Engineer: The target is the hydrogenase maturation factor HypA from Clostridia: MQSVVNIVEREAARCGHVRVEAIKLRVGELSGIMPECLREFFPIAAAGTAAEGARLDIEPLPARISCPDCGYDGPPSGTECPGCGGYGFRLTAGREFYVESMEVE

The starting design is a 73-residue minibinder: GKSLFREDLNELKEYGAEVVEEDGRWYLKFRGHRIRAPSKAAAYAMLLPFAIAAENEEEPERLVKKFKRLAEQ

In silico complex, binder last:
């Protein structure tokens, strides 16, 4: 039968194939993910994994809309297009959540 | 720089992992497992180890066990 030491070593090896030093995240301001909450919870989620102790670099991304009726392209403002006052615009950025890069050992 | 990849976590669905909101509560779902998270940010924080496991081609069953134990606390 495998010893307790061998079981622990196999679990550590599965966690430790790649050591992550830093994770760069891009997070949209309309994603519903608050960076401060992410920073608080990430160490708990990462404990015992290859990401344990990694630096978390969060870059917020602004919201943008595009209005096909008037050509406005820029930040949203309320419920109406800032260029024409219409409602035909669509969100083109602001809901992102992705890993931009990782630094590994 | 030792950057490995750029990862869009929305594409983790091909590995069977996703964050969902059901009845005002947040969950990480993975291959039939449904793991309660205390917030949207917490659910997405749990996805980061899955993304790393997928990039390393590691089986994430250990992560499922870990997160289920955390959810029971």
């Amino acid at each position: 039968m495998q010893s307790v030491v061998n079981i622990v070593e196999r679990e550590a090896a599965r966690c430790g194939h790649v050591r992550v030093e830093a994770i760069k995240l891009r997070v949209g301001e309309l994603s519903g993910i608050m960076p401060e909450c992410l920073r608080e919870f990430f160490p708990i989620a990462a404990a015992g994994t290859a990401a344990e102790g990694a630096r978390l670099d969060i870059e917020p991304l602004p919201a943008r809309i595009s209005c096909p009726d008037c050509g406005y392209d820029g930040p949203p403002s309320g419920t109406e297009c800032p260029g024409c006052g219409g409602y035909g615009f669509r969100l083109t950025a602001g809901r992102e959540f992705y890993v931009e890069s990782m630094e590994v050992e | 720089g030792k950057s490995l990849f750029r990862e869009d976590l929305n594409e983790l669905k091909e590995y069977g992992a996703e964050v969902v909101e059901e009845d005002g509560r947040w969950y990480l779902k993975f291959r039939g497992h449904r793991i309660r998270a205390p917030s949207k940010a917490a659910a997405y924080a749990m996805l980061l180890p899955f993304a790393i496991a997928a990039e390393n081609e590691e089986e994430p069953e250990r992560l499922v066990k870990k997160f289920k134990r955390l959810a029971e606390q």

Where do they meet?

Analyst: The binder's first strand pairs with the target strand around Met102. Its second helix covers a hydrophobic patch including target Leu25, Phe41 and Phe42, and its third lies against target Ile44 and Ala45. All structures and outcomes here are computed, with no experimental support.

Engineer: With that as the template, our running best, what does p.Arg6Asp/p.Lys66Phe do?

Analyst: It is predicted to destabilize the complex. Binder Arg6 rests on target Tyr98, while binder Lys66 hydrogen-bonds to the backbone of target Ile44, Ala45 and Ala47. A phenyl ring cannot donate those bonds, but the variant has no reliable pose and neither replacement is isolated.

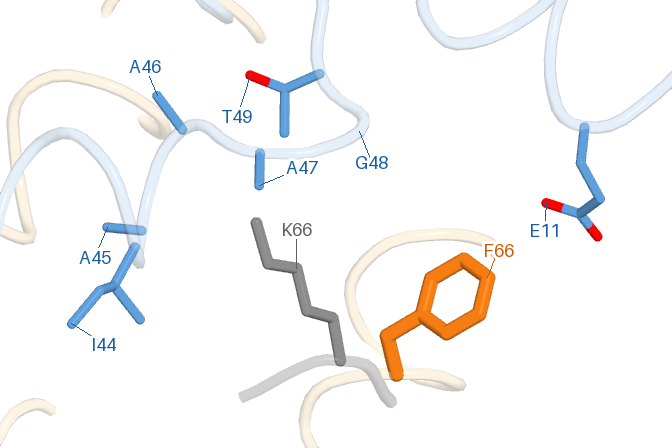
Binder p.Lys66Phe is overlaid on the earlier pose near target Ile44, Ala45 and Ala47, with the old side chain gray, the new orange and the target blue. Here and below, any dashes link polar atoms that lie close in one sampled model; the text goes by what most predictions agree on, which may be fewer bonds.

Engineer: What about p.Glu7Phe?

Analyst: Predicted stability is about the same, so the template stays. Binder Glu7, in a loop, shares a backbone hydrogen bond with target Val99. The variant's placement is too uncertain to say what phenylalanine does.

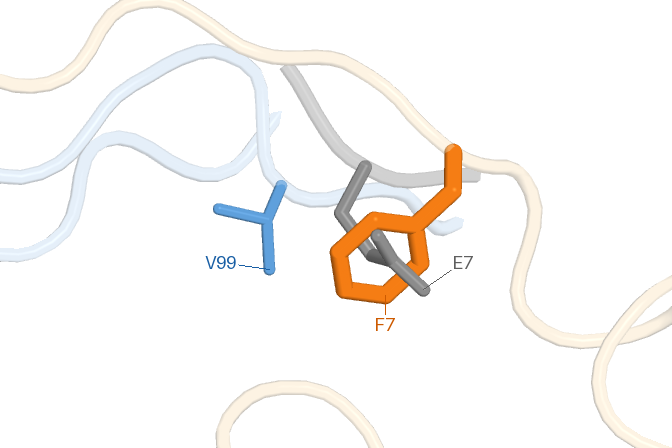
Binder p.Glu7Phe is shown beside target Val99.

Engineer: And p.Lys2Leu?

Analyst: It is predicted to be neutral and is not kept. Binder Lys2 only grazes target Met102, Glu103 and Val104, and leucine likewise skims the first two.

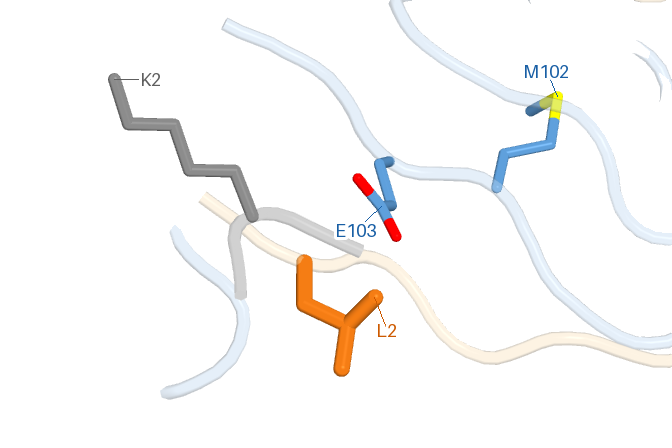
Binder p.Lys2Leu appears near target Met102 and Glu103, with the old binder overlaid on the new pose.

Engineer: How does p.Glu55Tyr fare?

Analyst: This replacement is predicted to stabilize the complex and enters the template. Binder Glu55, on the second helix, has no steady partner, whereas tyrosine reaches target Val18, plausibly extending the hydrophobic interface. The pose shifts, adding contacts with target Ser31, Leu38 and Phe41 but losing binder Ser3's backbone bond to target Met102.

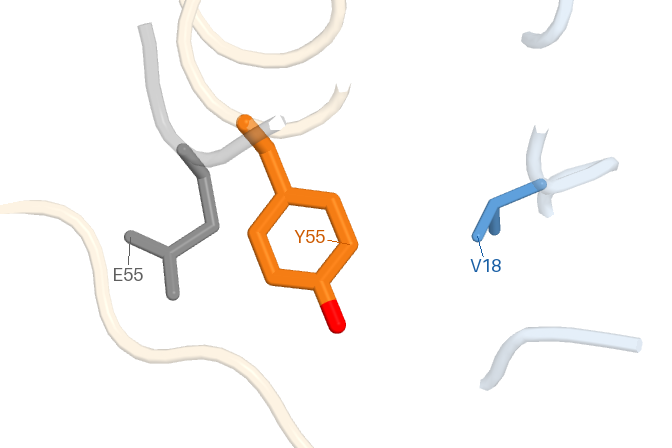
Binder p.Glu55Tyr is shown beside target Val18.

Engineer: What happens with p.Arg6Glu/p.Ile52Glu?

Analyst: The pair is predicted to destabilize the complex strongly. Binder Arg6 makes only glancing contact, but binder Ile52 nestles among target Val20, Ala51 and Met102. Burying a charge there is a likely cost, though two replacements and no dependable pose leave that unproven.

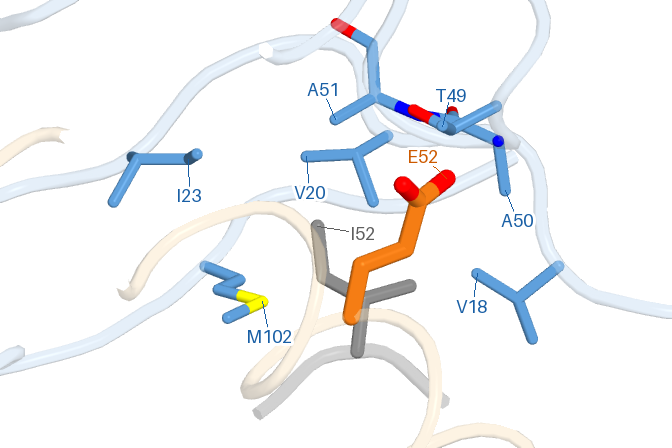
Binder p.Ile52Glu is overlaid on the earlier pose near target Val20, Ala51 and Met102.

Engineer: And p.Leu4Thr?

Analyst: Predicted stability hardly moves, and the template stands. Binder Leu4, on the first strand, brushes target Ser101 and Met102. Threonine settles against that serine, while the pose shifts and binder Lys40 stops packing against target Ser31.

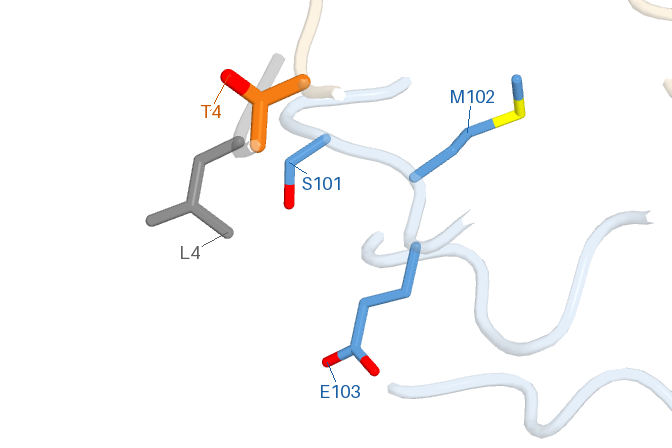
Binder p.Leu4Thr is shown with target Ser101, Met102 and Glu103.

Engineer: What does p.Glu7Phe do on this template?

Analyst: Here it is predicted to stabilize the complex, and it is kept. Binder Glu7 now lacks a steady contact. Phenylalanine restores the backbone bond to target Val99 and lies against target Val99 and Met102, though binder Lys40's packing on target Ser31 is lost. The pose that comes with binder Tyr55 may let the ring use this nonpolar surface.

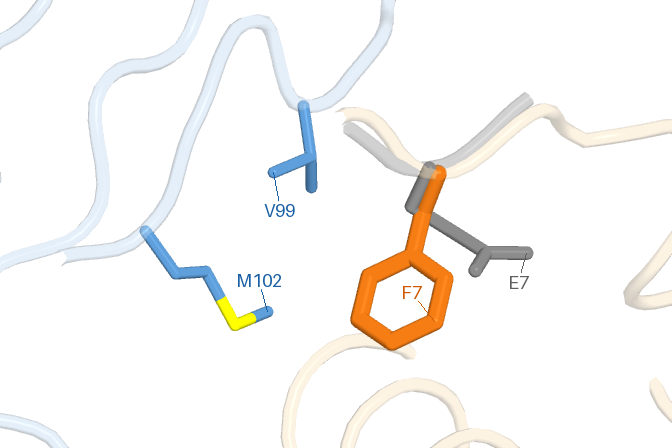
Binder p.Glu7Phe is shown with target Val99 and Met102.

Engineer: How about p.Phe5Met/p.Phe7Tyr?

Analyst: The prediction is essentially unchanged, so neither is kept. Binder Met5 retains the backbone bond to target Met102, packs against it and adds a bond to target Ser101. Binder Tyr7 holds target Val99 but loses target Met102, so gains and losses may cancel.

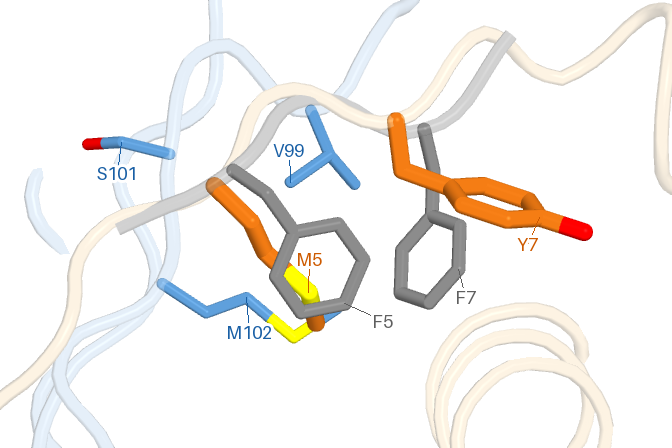
Binder p.Phe5Met/p.Phe7Tyr is shown with target Val99, Ser101 and Met102.

Engineer: And p.Arg6Lys?

Analyst: It makes no appreciable predicted difference, and arginine stays. Binder Arg6 now contacts target Tyr98 and Glu100. Lysine keeps the positive charge and the glutamate contact, which may suffice.

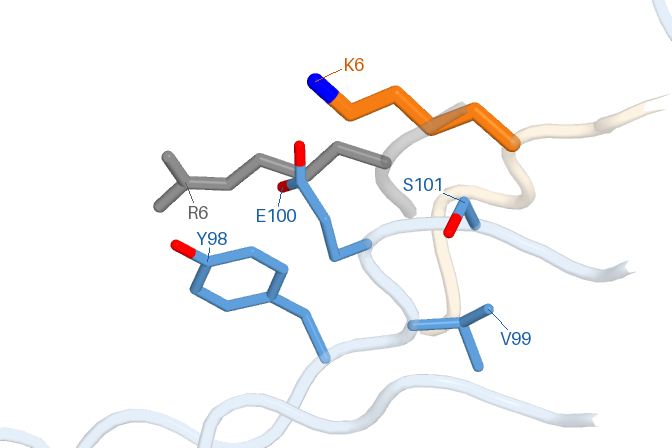
Binder p.Arg6Lys is shown near target Tyr98 and Glu100.

Engineer: What comes of p.Phe5Leu/p.Ala54Glu?

Analyst: Together they are predicted to stabilize the complex, and both join the template. Binder Leu5 keeps the backbone bond to target Met102 and gains packing against target Val104, perhaps fitting better than a rigid ring. Binder position 54 has no steady target contact before or after, but its contribution cannot be excluded.

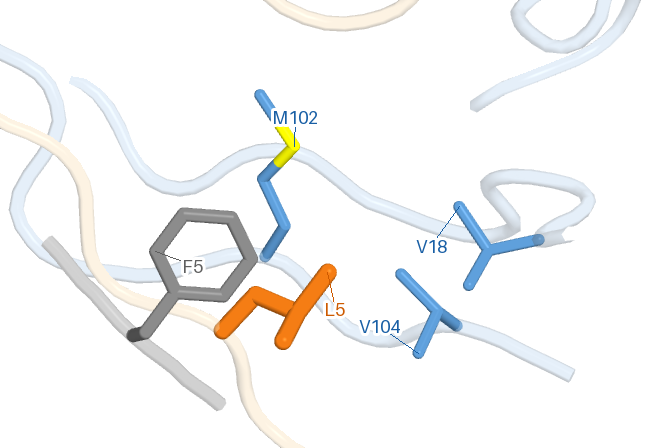
Binder p.Phe5Leu is shown with target Val18, Met102 and Val104.

Engineer: And p.Ser3Arg/p.Ser39Asn?

Analyst: This variant is predicted to stabilize the complex and becomes the template. Binder Arg3 preserves serine's backbone bond to target Val104 and adds packing there, plausibly through its long aliphatic stem. Binder Asn39 grazes target Phe41, where serine has no steady contact, and binder Lys2 gains packing against target Glu103. Neither replacement can take sole credit.

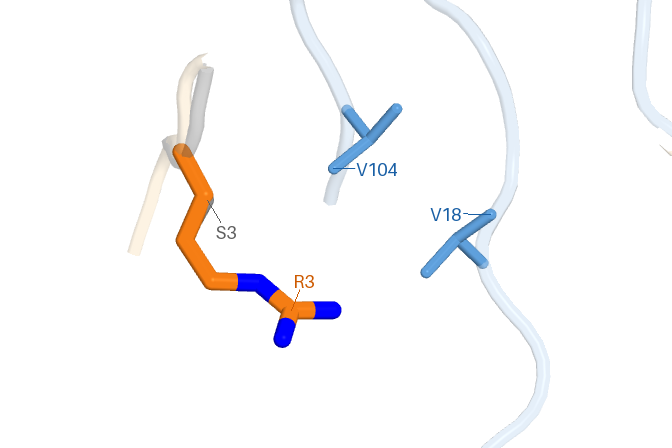
Binder p.Ser3Arg is shown with target Val18 and Val104.

Engineer: What does p.Glu58Ser do?

Analyst: It is predicted to destabilize the complex sharply. Binder Glu58, in a loop, lies against target His17 and hydrogen-bonds to it. Serine loses both interactions, probably because it is too short. The binder's first strand also loses contacts with target Glu103 and Val104.

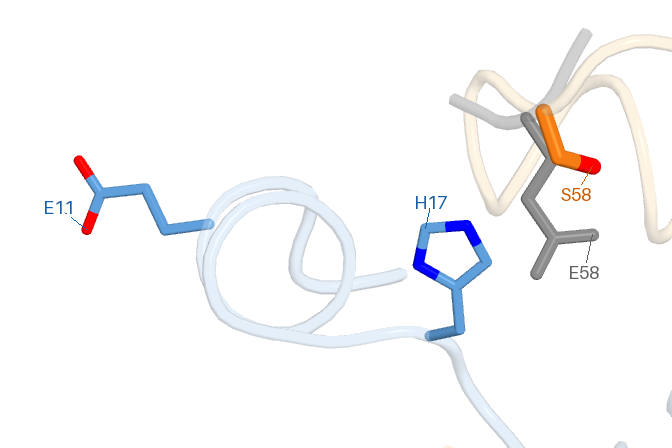
Binder p.Glu58Ser is shown with target Glu11 and His17.

Engineer: How about p.Leu5Phe/p.Phe7Ile?

Analyst: These are predicted to destabilize the complex. Binder Phe5 packs against target Val99 and Met102 but loses leucine's backbone bond and its contact with target Val104. Binder Ile7 trades packing on target Val99 for a backbone bond to target Tyr98. Binder Arg3 switches its backbone bond from target Val104 to Met102, suggesting that the strand slips out of register.

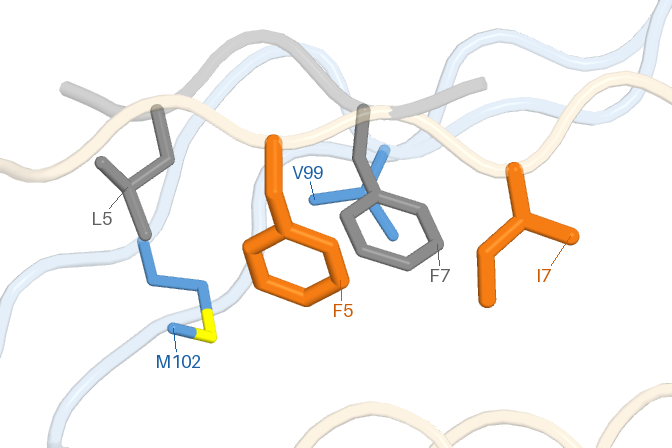
Binder p.Leu5Phe/p.Phe7Ile appears near target Val99 and Met102, with the old binder overlaid on the new pose.

Engineer: And p.Leu4Val/p.Ala41Phe?

Analyst: Strong destabilization is predicted. Binder Ala41 fits against target Cys37 and Leu38, whereas phenylalanine meets target Ile33, Met34 and Cys37. Binder position 4 loses target Glu103, and the strand pairing shifts again. The bulky ring may displace the helix, although this variant does not separate the two effects.

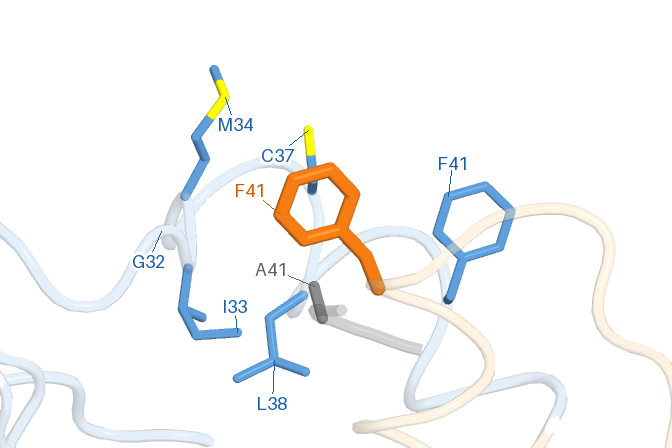
Binder p.Ala41Phe is shown with target Ile33, Met34, Cys37 and Leu38.

Engineer: What about p.Leu48Met/p.Leu63His?

Analyst: The variant is predicted to destabilize the complex greatly. Binder Met48 keeps leucine's contacts with target Leu25 and Phe42 and adds target Ile23. Binder His63 presses on target Thr49, which leucine only brushes, and binder Lys66 loses packing against target Ala45. These contacts do not explain so large a drop.

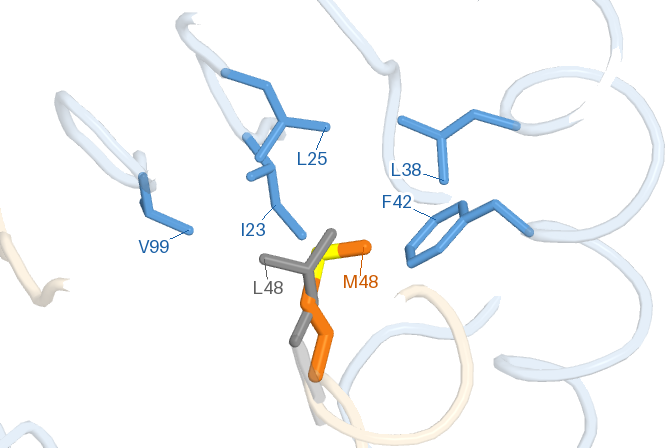
Binder p.Leu48Met is shown with target Ile23, Leu25 and Phe42.

Engineer: How does p.Arg3Glu/p.Leu5Phe fare?

Analyst: It is predicted to destabilize the complex severely. Both positions lose their backbone bonds and their hold on target Val104. In the shifted pose, binder Glu3 meets target Ser101, binder Phe5 meets target Val8 and Met102, and binder Lys2 loses its salt bridge to target Glu103. Both variants restoring Phe5 disturb the strand, which suggests that leucine helps set its register.

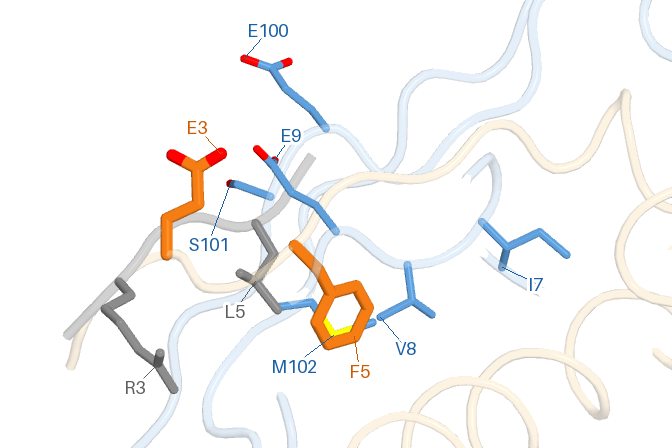
Binder p.Arg3Glu/p.Leu5Phe appears near target Val8, Ser101 and Met102, with the old binder overlaid on the new pose.

Engineer: And p.Leu4Val alone?

Analyst: Predicted stability stays level, and the template is retained. Binder Leu4 packs against target Glu103, while valine merely skims target Ser101 and Met102. That tolerance points to p.Ala41Phe as the main cost in the earlier pair.

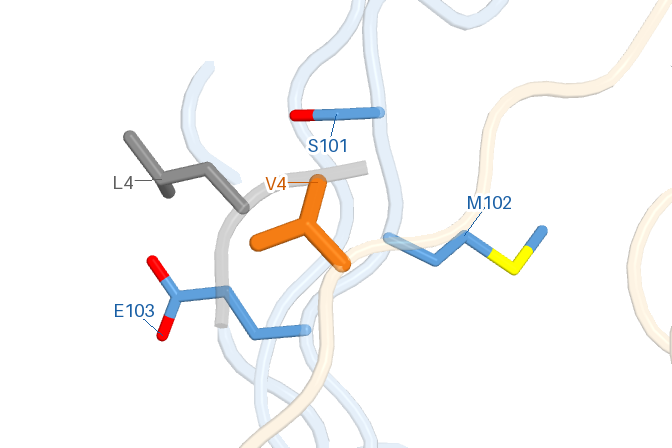
Binder p.Leu4Val is shown with target Ser101, Met102 and Glu103.

Engineer: What happens with p.Leu4Lys/p.Pro49Trp?

Analyst: A large destabilization is predicted, with no trustworthy pose. In the template, binder Leu4 contacts target Glu103 and binder Pro49 sits against target Ala45. Since position 4 tolerates threonine and valine, crowding by tryptophan seems the likelier cause, but lysine is not tested alone.

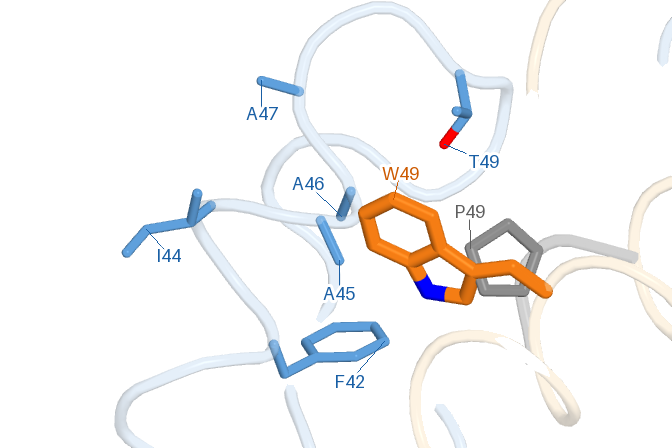
Binder p.Pro49Trp is overlaid on the earlier pose near target Phe42, Ala45 and Thr49.

Engineer: Which design is best overall?

Analyst: The template carrying p.Ser3Arg/p.Phe5Leu/p.Glu7Phe/p.Ser39Asn/p.Ala54Glu/p.Glu55Tyr has a confidently modelled interface and is predicted to form a far more stable complex than the start: GKRLLRFDLNELKEYGAEVVEEDGRWYLKFRGHRIRAPNKAAAYAMLLPFAIAEYNEEEPERLVKKFKRLAEQ

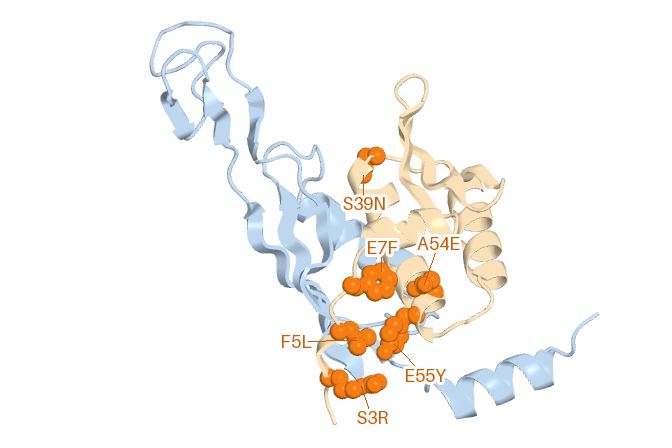
The final complex shows the target in pale blue and the binder in pale orange, with side chains that differ from the start as orange spheres.

Engineer: What does this target want from a binder?

Analyst: The predictions favor a strand paired with target Met102 and Val104, carrying binder Arg3 and Leu5, followed by an aromatic Phe7 against target Val99. Along the second helix, they favor compact residues at binder positions 41 and probably 49, with nonpolar Leu48 and Ile52 over the hydrophobic patch, although that evidence comes from paired replacements. Single replacements support binder Tyr55 against target Val18 and binder Glu58 reaching target His17. Binder Lys66 supplies hydrogen bonds to the target backbone around Ala45.

Binder positions 4 and 6 tolerate modest changes. The predictions argue against bulk where the helices meet closely, charge in the hydrophobic patch, shortening Glu58 to serine, and replacements that pull the strand out of its final register.